# Reading a nanobody interface on a bacterial nuclease

A valine on a β-strand sat in the middle of this site, a hydrophobic spot between a helix bearing charged side chains and a loop rich in asparagine and aspartate. The target was a bacterial nuclease, and the binder a 113-residue nanobody.

Target sequence: MAMTPEGKVKKKIVEQLKALGCYYFFPATGGYGKSGVPDIVGCYNGKFFGIECKAGKNTPTALQEKNLREISEAYGIACVVNEDNMNDIKQILGG

Starting nanobody: QVQLQESGGGLVQAGGSLRLSCAASGNISSLYWRGWYRQAPGKEREFVAAIDGGGSTDYADSVKGRFTISRDNAKNTVYLQMNSLKPEDTAVYYCASNYKAYWGQGTQVTVSS

Structure prediction before any mutation:
């Protein structure tokens, strides 16, 4: 089964989250809850994190941008991850 | 290995201008939110200015009208144009990227009276 480039980035992130023992999940999209939340959210060492997965030069939507800024301003860890930093999850999460 | 490198700091007399630069390695720091913070001796690090991926800007009240943040995505660089400098602008200036996931080492700005 062929994966999209963004799907490959997400797979690399999840491998590292599992290895670190993070609590994490993929927020469901539906008619309820916040829009534009990061692809992966969780908790590591007591800190909330939100990771937005992108490929190449793709950028967050306006709603995704808003969520990432709000997480960071609340002293959580917010980050866009693409091919350039997809192997750095431990460093991103402070670990 | 994301790297941010500030440059353009130095000594300047009050009323003068400086332009700080922050070069980034790769797209992961250059396409998204970029910001500047500063820290004076004995004080906590404080927000100065930010620009998001869409180009929207935000400024601390103390620098509005004097400082301008801009970006050049082709050069992976964000700039802080600092005009009408005051002694209270003296600080180490740090750039940040990717919603503060990455920080530079800082560049000293000293404004003499």
């Amino acid at each position: 089964m062929a994966m999209t480039p963004e799907g490959k980035v997400k797979k690399k992130i999840v491998e590292q989250l599992k290895a670190l023992g993070c609590y994490y999940f993929f927020p469901a999209t539906g008619g309820y809850g916040k829009s534009g939340v990061p692809d992966i959210v969780g908790c590591y060492n007591g800190k909330f994190f939100g990771i937005e997965c992108k490929a190449g030069k793709n950028t967050p939507t306006a709603l995704q941008e808003k969520n990432l800024r709000e997480i960071s301003e609340a002293y959580g860890i917010a980050c866009v991850v693409n091919e350039d930093n997809m192997n750095d999850i431990k460093q991103i999460l402070g670990g | 290995q994301v790297q941010l490198q500030e440059s353009g700091g130095g000594l300047v007399q009050a009323g003068g201008s400086l332009r700080l630069s922050c070069a980034a390695s790769g797209n992961i720091s250059s396409l998204y939110w970029r910001g500047w913070y500063r820290q004076a001796p004995g004080k906590e690090r404080e927000f100065v200015a930010a620009i998001d991926g869409g180009g929207s800007t935000d400024y601390a009240d103390s620098v509005k009208g004097r400082f301008t943040i801009s970006r050049d995505n082709a050069k992976n660089t964000v700039y802080l144009q600092m005009n009408s400098l005051k002694p209270e602008d003296t600080a180490v200036y740090y750039c940040a990227s990717n919603y503060k996931a990455y920080w530079g080492q800082g560049t000293q700005v000293t404004v003499s009276s």

All structures and outcomes here were predicted by a model, and none was verified by experiment. Numbering runs sequentially along each chain, not by an antibody scheme.

At the start, that valine, target V80, touched the binder's Y32 in CDR1 and its N98 and Y99 in CDR3. A script chose the changes, all in the binder, and each candidate was compared with the parent sequence, meaning the best design up to that point.

## I28V and Y102F

Binder I28 rested against target N82, D84 and N85, while binder Y102 hydrogen-bonded to that same N85. Under these changes, predicted binding was much worse.

The model found no reliable placement for the nanobody. Phenylalanine lacks tyrosine's hydroxyl, so a lost hydrogen bond was a plausible cause, though the two changes were not separated.

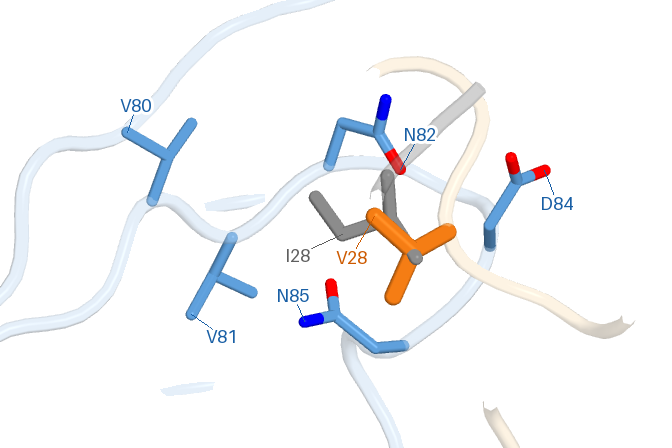
I28V overlaid on the parent pose, with the old side chain gray, the new one orange and target N82, D84 and N85 blue. Each close-up shows one of several predicted models, with close polar atoms joined by dashes; the description keeps to bonds found in a majority of the models.

## Y32N and K100Y

Binder Y32 lay against target T59, P60 and V80 and hydrogen-bonded to the backbone of N58. In CDR3, K100 only grazed target S72. The predicted call on this pair was reduced binding.

The nanobody shifted, and its N32 made no lasting contact. Its Y100 settled against target L68, R69, S72 and A78, hydrogen-bonding to R69. Binder S30 gained hydrogen bonds to target D84, but binder I28 and W33 lost their packing on target N85 and R69, respectively. The new contacts apparently did not repay the losses.

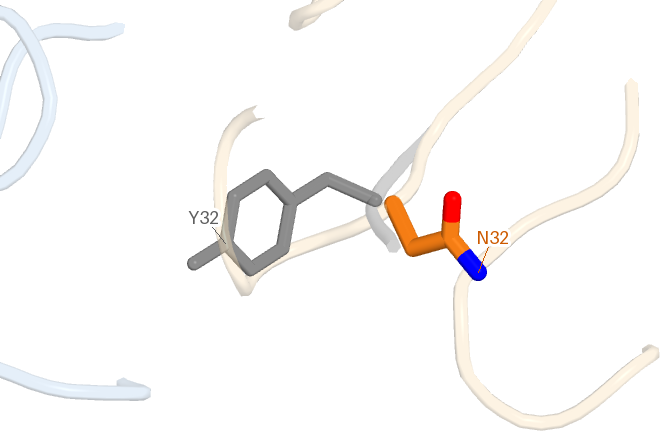
Y32N, with the old binder overlaid on the new pose and no target residue near enough to draw.

## Y102S

This candidate changed only binder Y102, the hydrogen-bond partner of target N85. Basically, Y102S pushed predicted binding sharply downward.

No dependable complex emerged. Serine keeps a hydroxyl but holds it close to the backbone, which suggested that the ring's reach or bulk mattered.

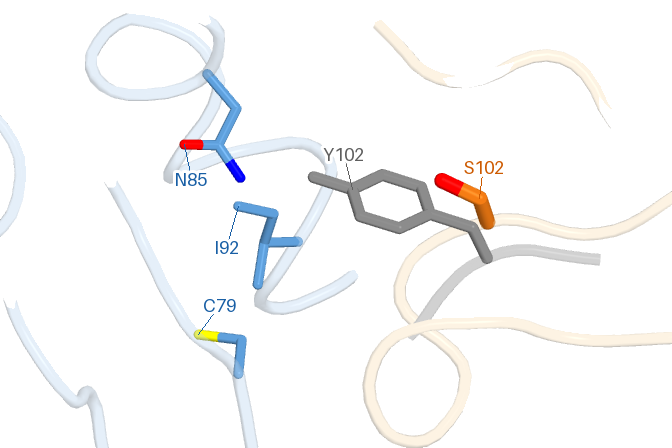
Y102S with target C79, N85 and I92.

## L31R and Y102W

In CDR1, L31 leaned on target K57, and in CDR3, Y102 bonded to target N85. My read of the prediction was a large loss in affinity.

The model could not settle on a binding mode. Arginine may have been repelled by the lysine, and tryptophan could not reproduce tyrosine's hydroxyl, so either might have been responsible.

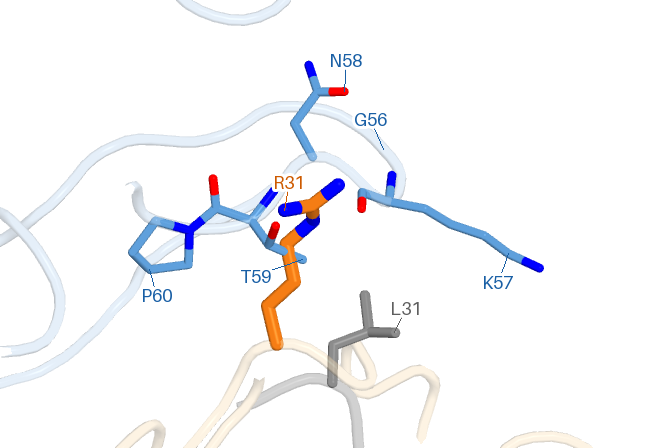
L31R overlaid on the parent pose, beside target K57, N58 and T59.

## L31Y, Y32T and Y99K

Binder L31 and Y32 lined the target's K57 to P60 stretch. Binder Y99 nestled among target E65, L68, R69, A78 and V80, hydrogen-bonding to E65 and, through its backbone, to S72. The computed result was far weaker binding.

There was no trustworthy geometry to inspect. Putting a charge in place of a ring beside target L68 and A78 looked costly, but the CDR1 changes confounded that reading.

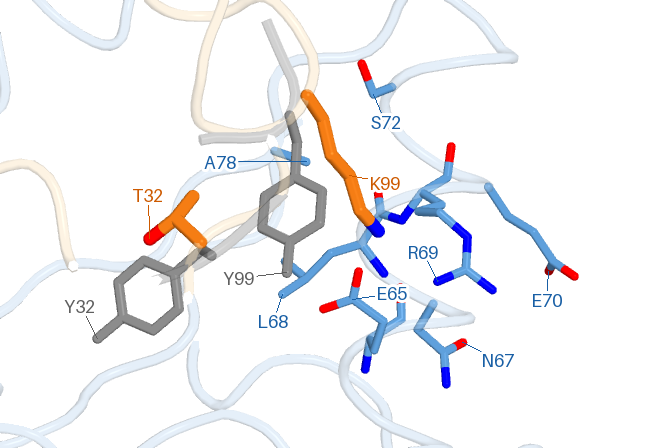
Y99K and Y32T overlaid on the parent pose, with target E65, L68, R69 and A78.

## L31N, Y32D and K100Y

Binder L31 touched target K57, binder Y32 covered target T59, P60 and V80, and binder K100 brushed target S72. For this trio, the model expected binding to fall steeply.

No convincing arrangement was found. Two small polar residues probably suited the target's proline and valine poorly, particularly aspartate, which is expensive to pull out of water.

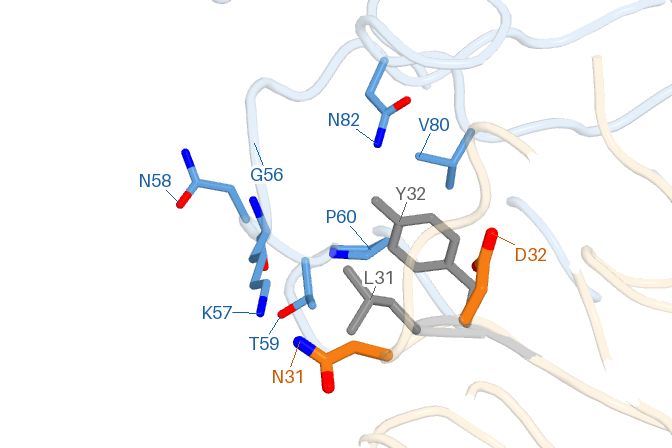
Y32D and L31N overlaid on the parent pose, with target K57, T59, P60 and V80.

## G26V and Y99V

G26 in CDR1 scarcely reached target D84, whereas binder Y99 spanned the target's helix and strand. With both valines in place, modelled binding was much worse.

The nanobody's position became uncertain. Valine may have been too short to replace the ring at 99, or too restrictive for the backbone at 26.

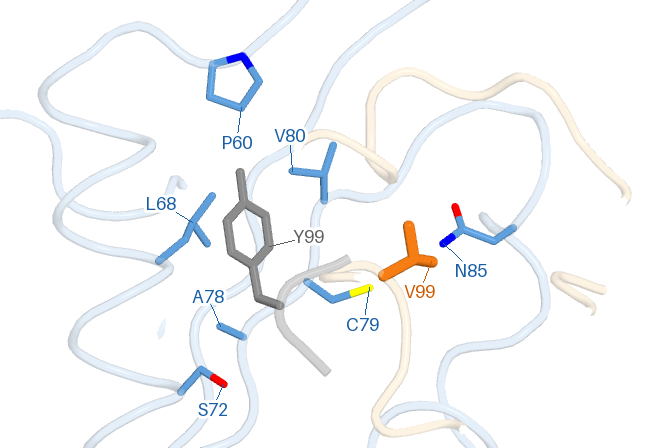
Y99V overlaid on the parent pose, with target L68, S72, A78 and V80.

## L31S and G54S

Binder L31 sat against target K57, while G54 in CDR2 had no consistent partner. The prediction here called for greatly reduced binding.

New contacts could not be assigned. Serine may have given up useful packing on the lysine's hydrocarbon stem, although replacing the glycine could also have disturbed CDR2.

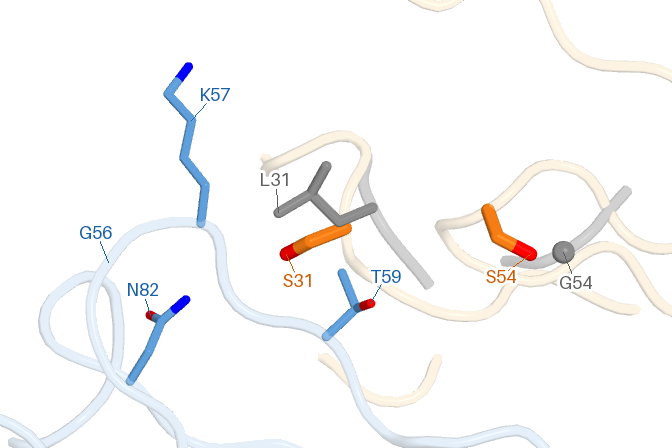
L31S and G54S with target G56, K57, T59 and N82.

## N98S

Binder N98 lay on target C79 and V80 and hydrogen-bonded to the V80 backbone. Put simply, N98S drove expected binding a long way down.

This change alone left the model without a credible complex. A bond to a strand's backbone demands precise geometry, and serine was probably too short to supply it.

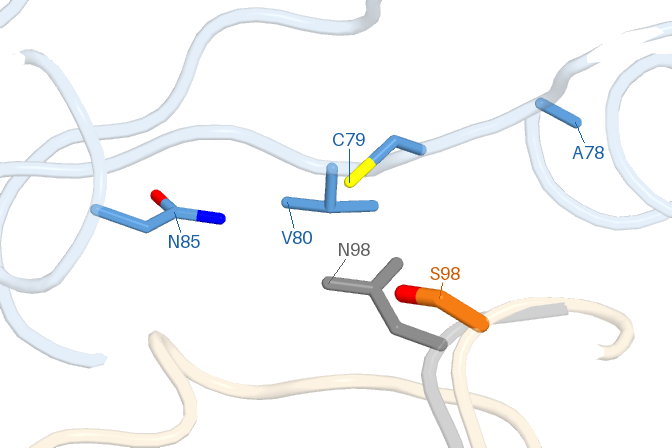
N98S overlaid on the parent pose, with target A78, C79 and V80.

## N27D and L31Y

N27 in CDR1 made a backbone hydrogen bond with target D84, and binder L31 contacted target K57. I read this prediction as a probable large loss in affinity.

No placement was reliable. One suspect was the new aspartate, which would have brought a negative charge near target D84, but it was not tested alone.

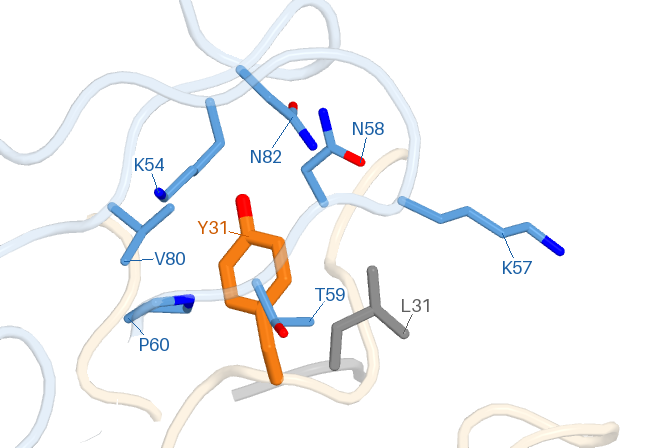
L31Y overlaid on the parent pose, with target K57, T59, P60 and N82.

## Y32I and Y99F

Both binder tyrosines touched target V80. Y32 also hydrogen-bonded to the target's N58 backbone, and Y99 to the target's E65. The computation gave tighter binding, and this candidate became the parent sequence.

Binder I32 touched only target V80. Binder F99 retained target E65, L68, R69 and A78, plus the backbone bond to S72. Both tyrosine side-chain hydrogen bonds disappeared, as did a salt bridge from binder D52 to target R69, so the contacts alone did not explain the gain. Perhaps the hydroxyls had cost more to strip of water than their bonds returned.

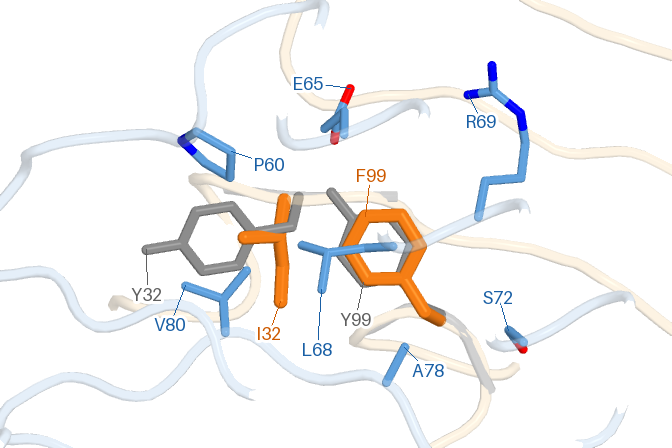
Y99F and Y32I with target P60, E65, L68, R69 and V80.

## Y102E

In the new parent sequence, Y102 hydrogen-bonded to target N85 and D88 and rested on I92. For Y102E, the model expected binding to drop heavily.

It offered no secure pose. Glutamate likely gave up the ring's packing while bringing a like charge toward target D88.

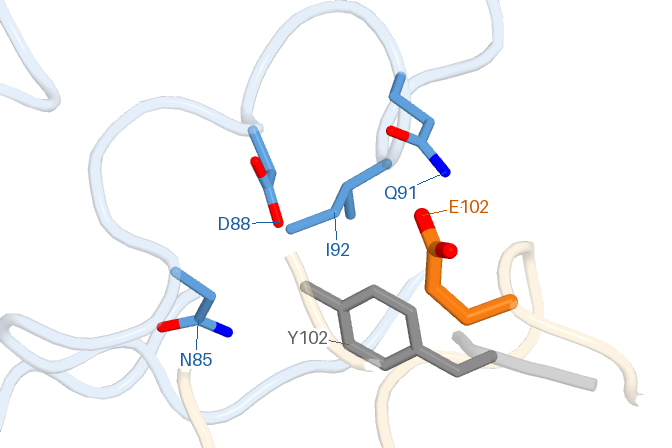
Y102E overlaid on the parent pose, with target N85, D88, Q91 and I92.

## N27T, I28V and L31Y

Binder N27 and I28 made backbone hydrogen bonds with target D84, and I28 also touched target V80, V81, N82, D84 and N85. Binder L31 met target K57 and T59. Under these changes, predicted binding was better, and all three were carried forward.

Binder T27 kept its backbone bond and added a side-chain bond to target D84. Binder V28 kept its own backbone bond and touched target V80, N82 and N85, while binder Y31 lay on target T59. The added bond may have helped, but no change was isolated. I28V and L31Y had both appeared in rejected candidates, a reminder that a poor combination does not condemn each member.

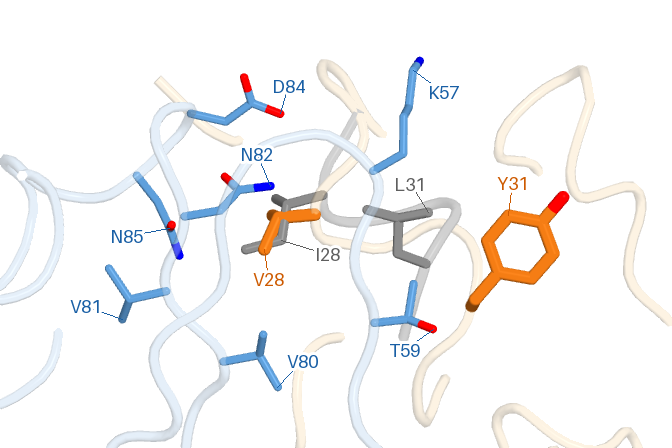
I28V and L31Y with target T59, V80, N82, D84 and N85.

## G26N, V28S and Y102H

Binder G26 skimmed target D84, binder V28 sat on target V80, N82 and N85, and binder Y102 engaged target N85 and I92. The model's call was severely reduced binding.

The complex was poorly defined. Serine would have removed nonpolar surface beside target V80, and histidine lacks tyrosine's reach, so both were plausible contributors.

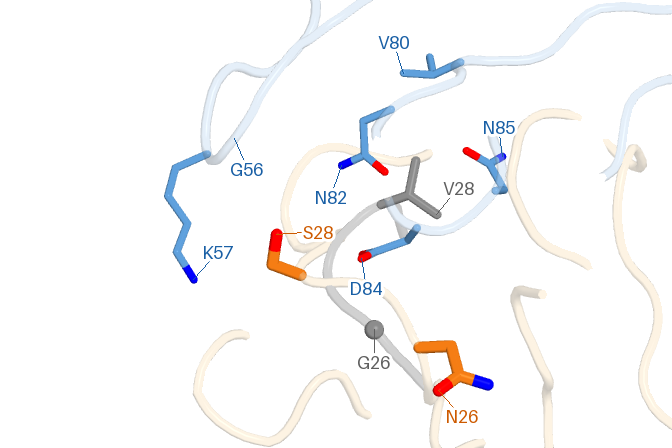
V28S and G26N overlaid on the parent pose, with target V80, N82, D84 and N85.

## G26Y, W33F and Y102W

Binder G26 hardly met target D84, binder W33 had a backbone hydrogen bond with target E65, and binder Y102 bonded to target N85. Basically, this set sent modelled binding far downward.

No clear docking resulted. Staying aromatic at 33 and 102 may not have been enough, or the bulky residue at 26 may have distorted CDR1.

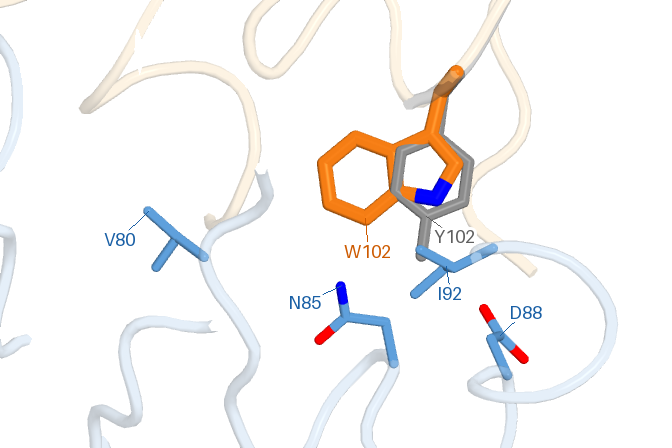
Y102W overlaid on the parent pose, with target N85, D88 and I92.

## N98L, F99H and Y102I

In CDR3, N98 bonded to the target's V80 backbone, F99 lay against target L68 and its neighbors, and Y102 reached target N85 and I92. My reading of the model was a major loss in affinity.

It could not place the nanobody with confidence. The changes removed two hydrogen-bonding side chains and made a nonpolar ring polar, probably mismatching several surfaces at once.

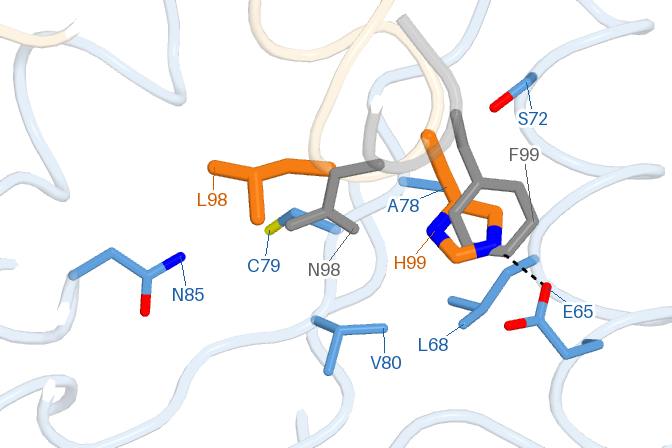
F99H and N98L with target L68, A78, C79 and V80.

## Y31Q, D52E and F99L

Binder Y31 rested on target T59, and binder D52 lightly touched target E65 and R69. Binder F99 contacted those two along with target L68 and A78. Computed binding came out much weaker.

No interface could be read reliably. Leucine is hydrophobic but lacks a flat face, which may have mattered, as may the loss of the ring at 31.

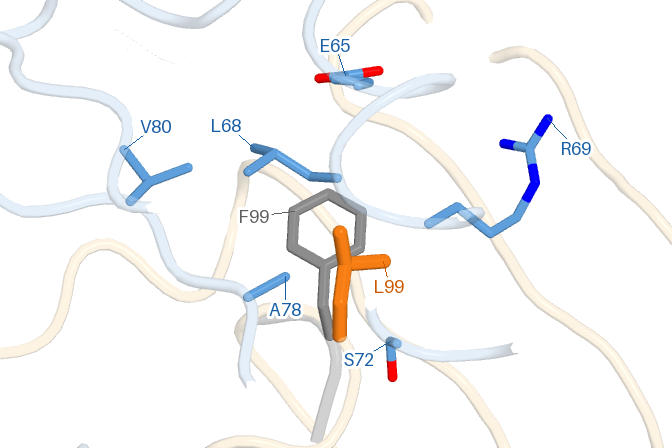
F99L with target E65, L68, R69 and A78.

## Y31E, F99K and Y102H

These binder rings touched target T59, the helix around target L68, and target N85 and I92, respectively. The model expected binding to fall a long way.

The binding mode was unresolved. Lysine could in principle pair with target E65, but it would also have faced target R69 and nonpolar L68. Lost packing at several positions was a reasonable explanation.

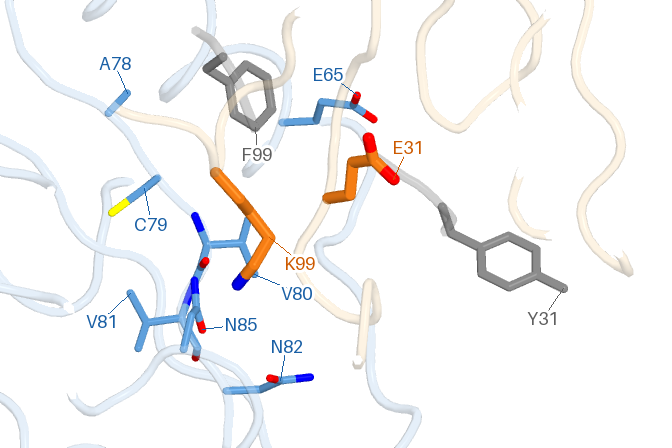
F99K and Y31E overlaid on the parent pose, with target E65, A78, V80 and N82.

## I32V

Binder I32 by now touched target P60 and V80. Under I32V, predicted binding was better, and the change was kept.

Binder V32 touched only target V80, while binder Y31 gained packing on target P60 and a hydrogen bond to N82. Binder T27 added packing on target D84, and binder V28 lost target N82. Trimming one carbon seemingly made room for the neighboring tyrosine.

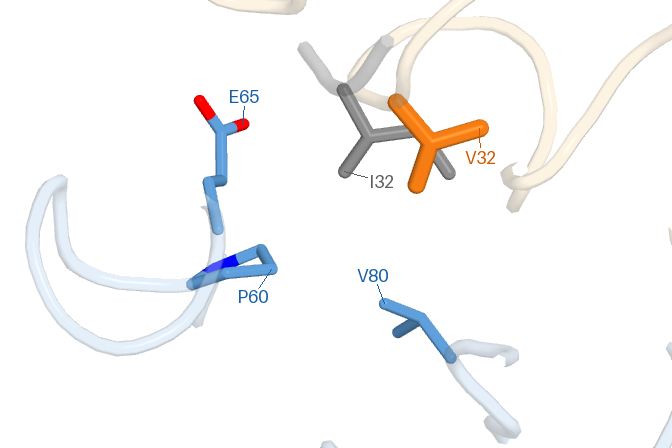
I32V with target P60, E65 and V80.

## N27T, I28V, L31Y, Y32V and Y99F together

The I32V candidate was the best overall. It carried these five changes from the start and had far better predicted binding, with a confidently modelled interface.

Final nanobody: QVQLQESGGGLVQAGGSLRLSCAASGTVSSYVWRGWYRQAPGKEREFVAAIDGGGSTDYADSVKGRFTISRDNAKNTVYLQMNSLKPEDTAVYYCASNFKAYWGQGTQVTVSS

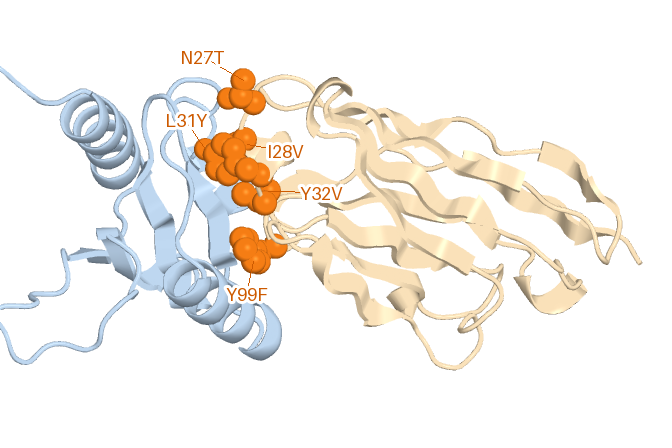
The whole complex, with the target pale blue, the binder pale orange and side chains that differ from the start as orange spheres.

## What this target wants from a binder

The predictions favored three anchors in CDR3. Asparagine at 98 bonded to the target's V80 backbone, and serine could not replace it. Phenylalanine at 99 lay against target E65, L68, R69 and A78. Tyrosine also fitted there, whereas lysine, valine, leucine and histidine appeared only in poor combinations. Tyrosine at 102 bonded to target N85 and D88 and rested on I92. Every candidate that replaced it fared far worse, although only serine and glutamate were tested alone.

In CDR1, the model favored threonine at 27 to bond with target N82 and D84, compact hydrophobic residues at 28 and 32 around target V80, and tyrosine at 31 across target T59, P60 and V80. Only the preference for valine over isoleucine at 32 was isolated. In CDR2, D52 paired with target R69 in the final complex, but one improvement had come despite losing that salt bridge.

The predictions argued against shortening the CDR3 anchors and, less directly, against small polar side chains around target V80 or acidic ones facing target D84 and D88. They favored snug nonpolar packing over the central valine and the adjoining helix, with hydrogen bonds to the strand backbone and the polar loop.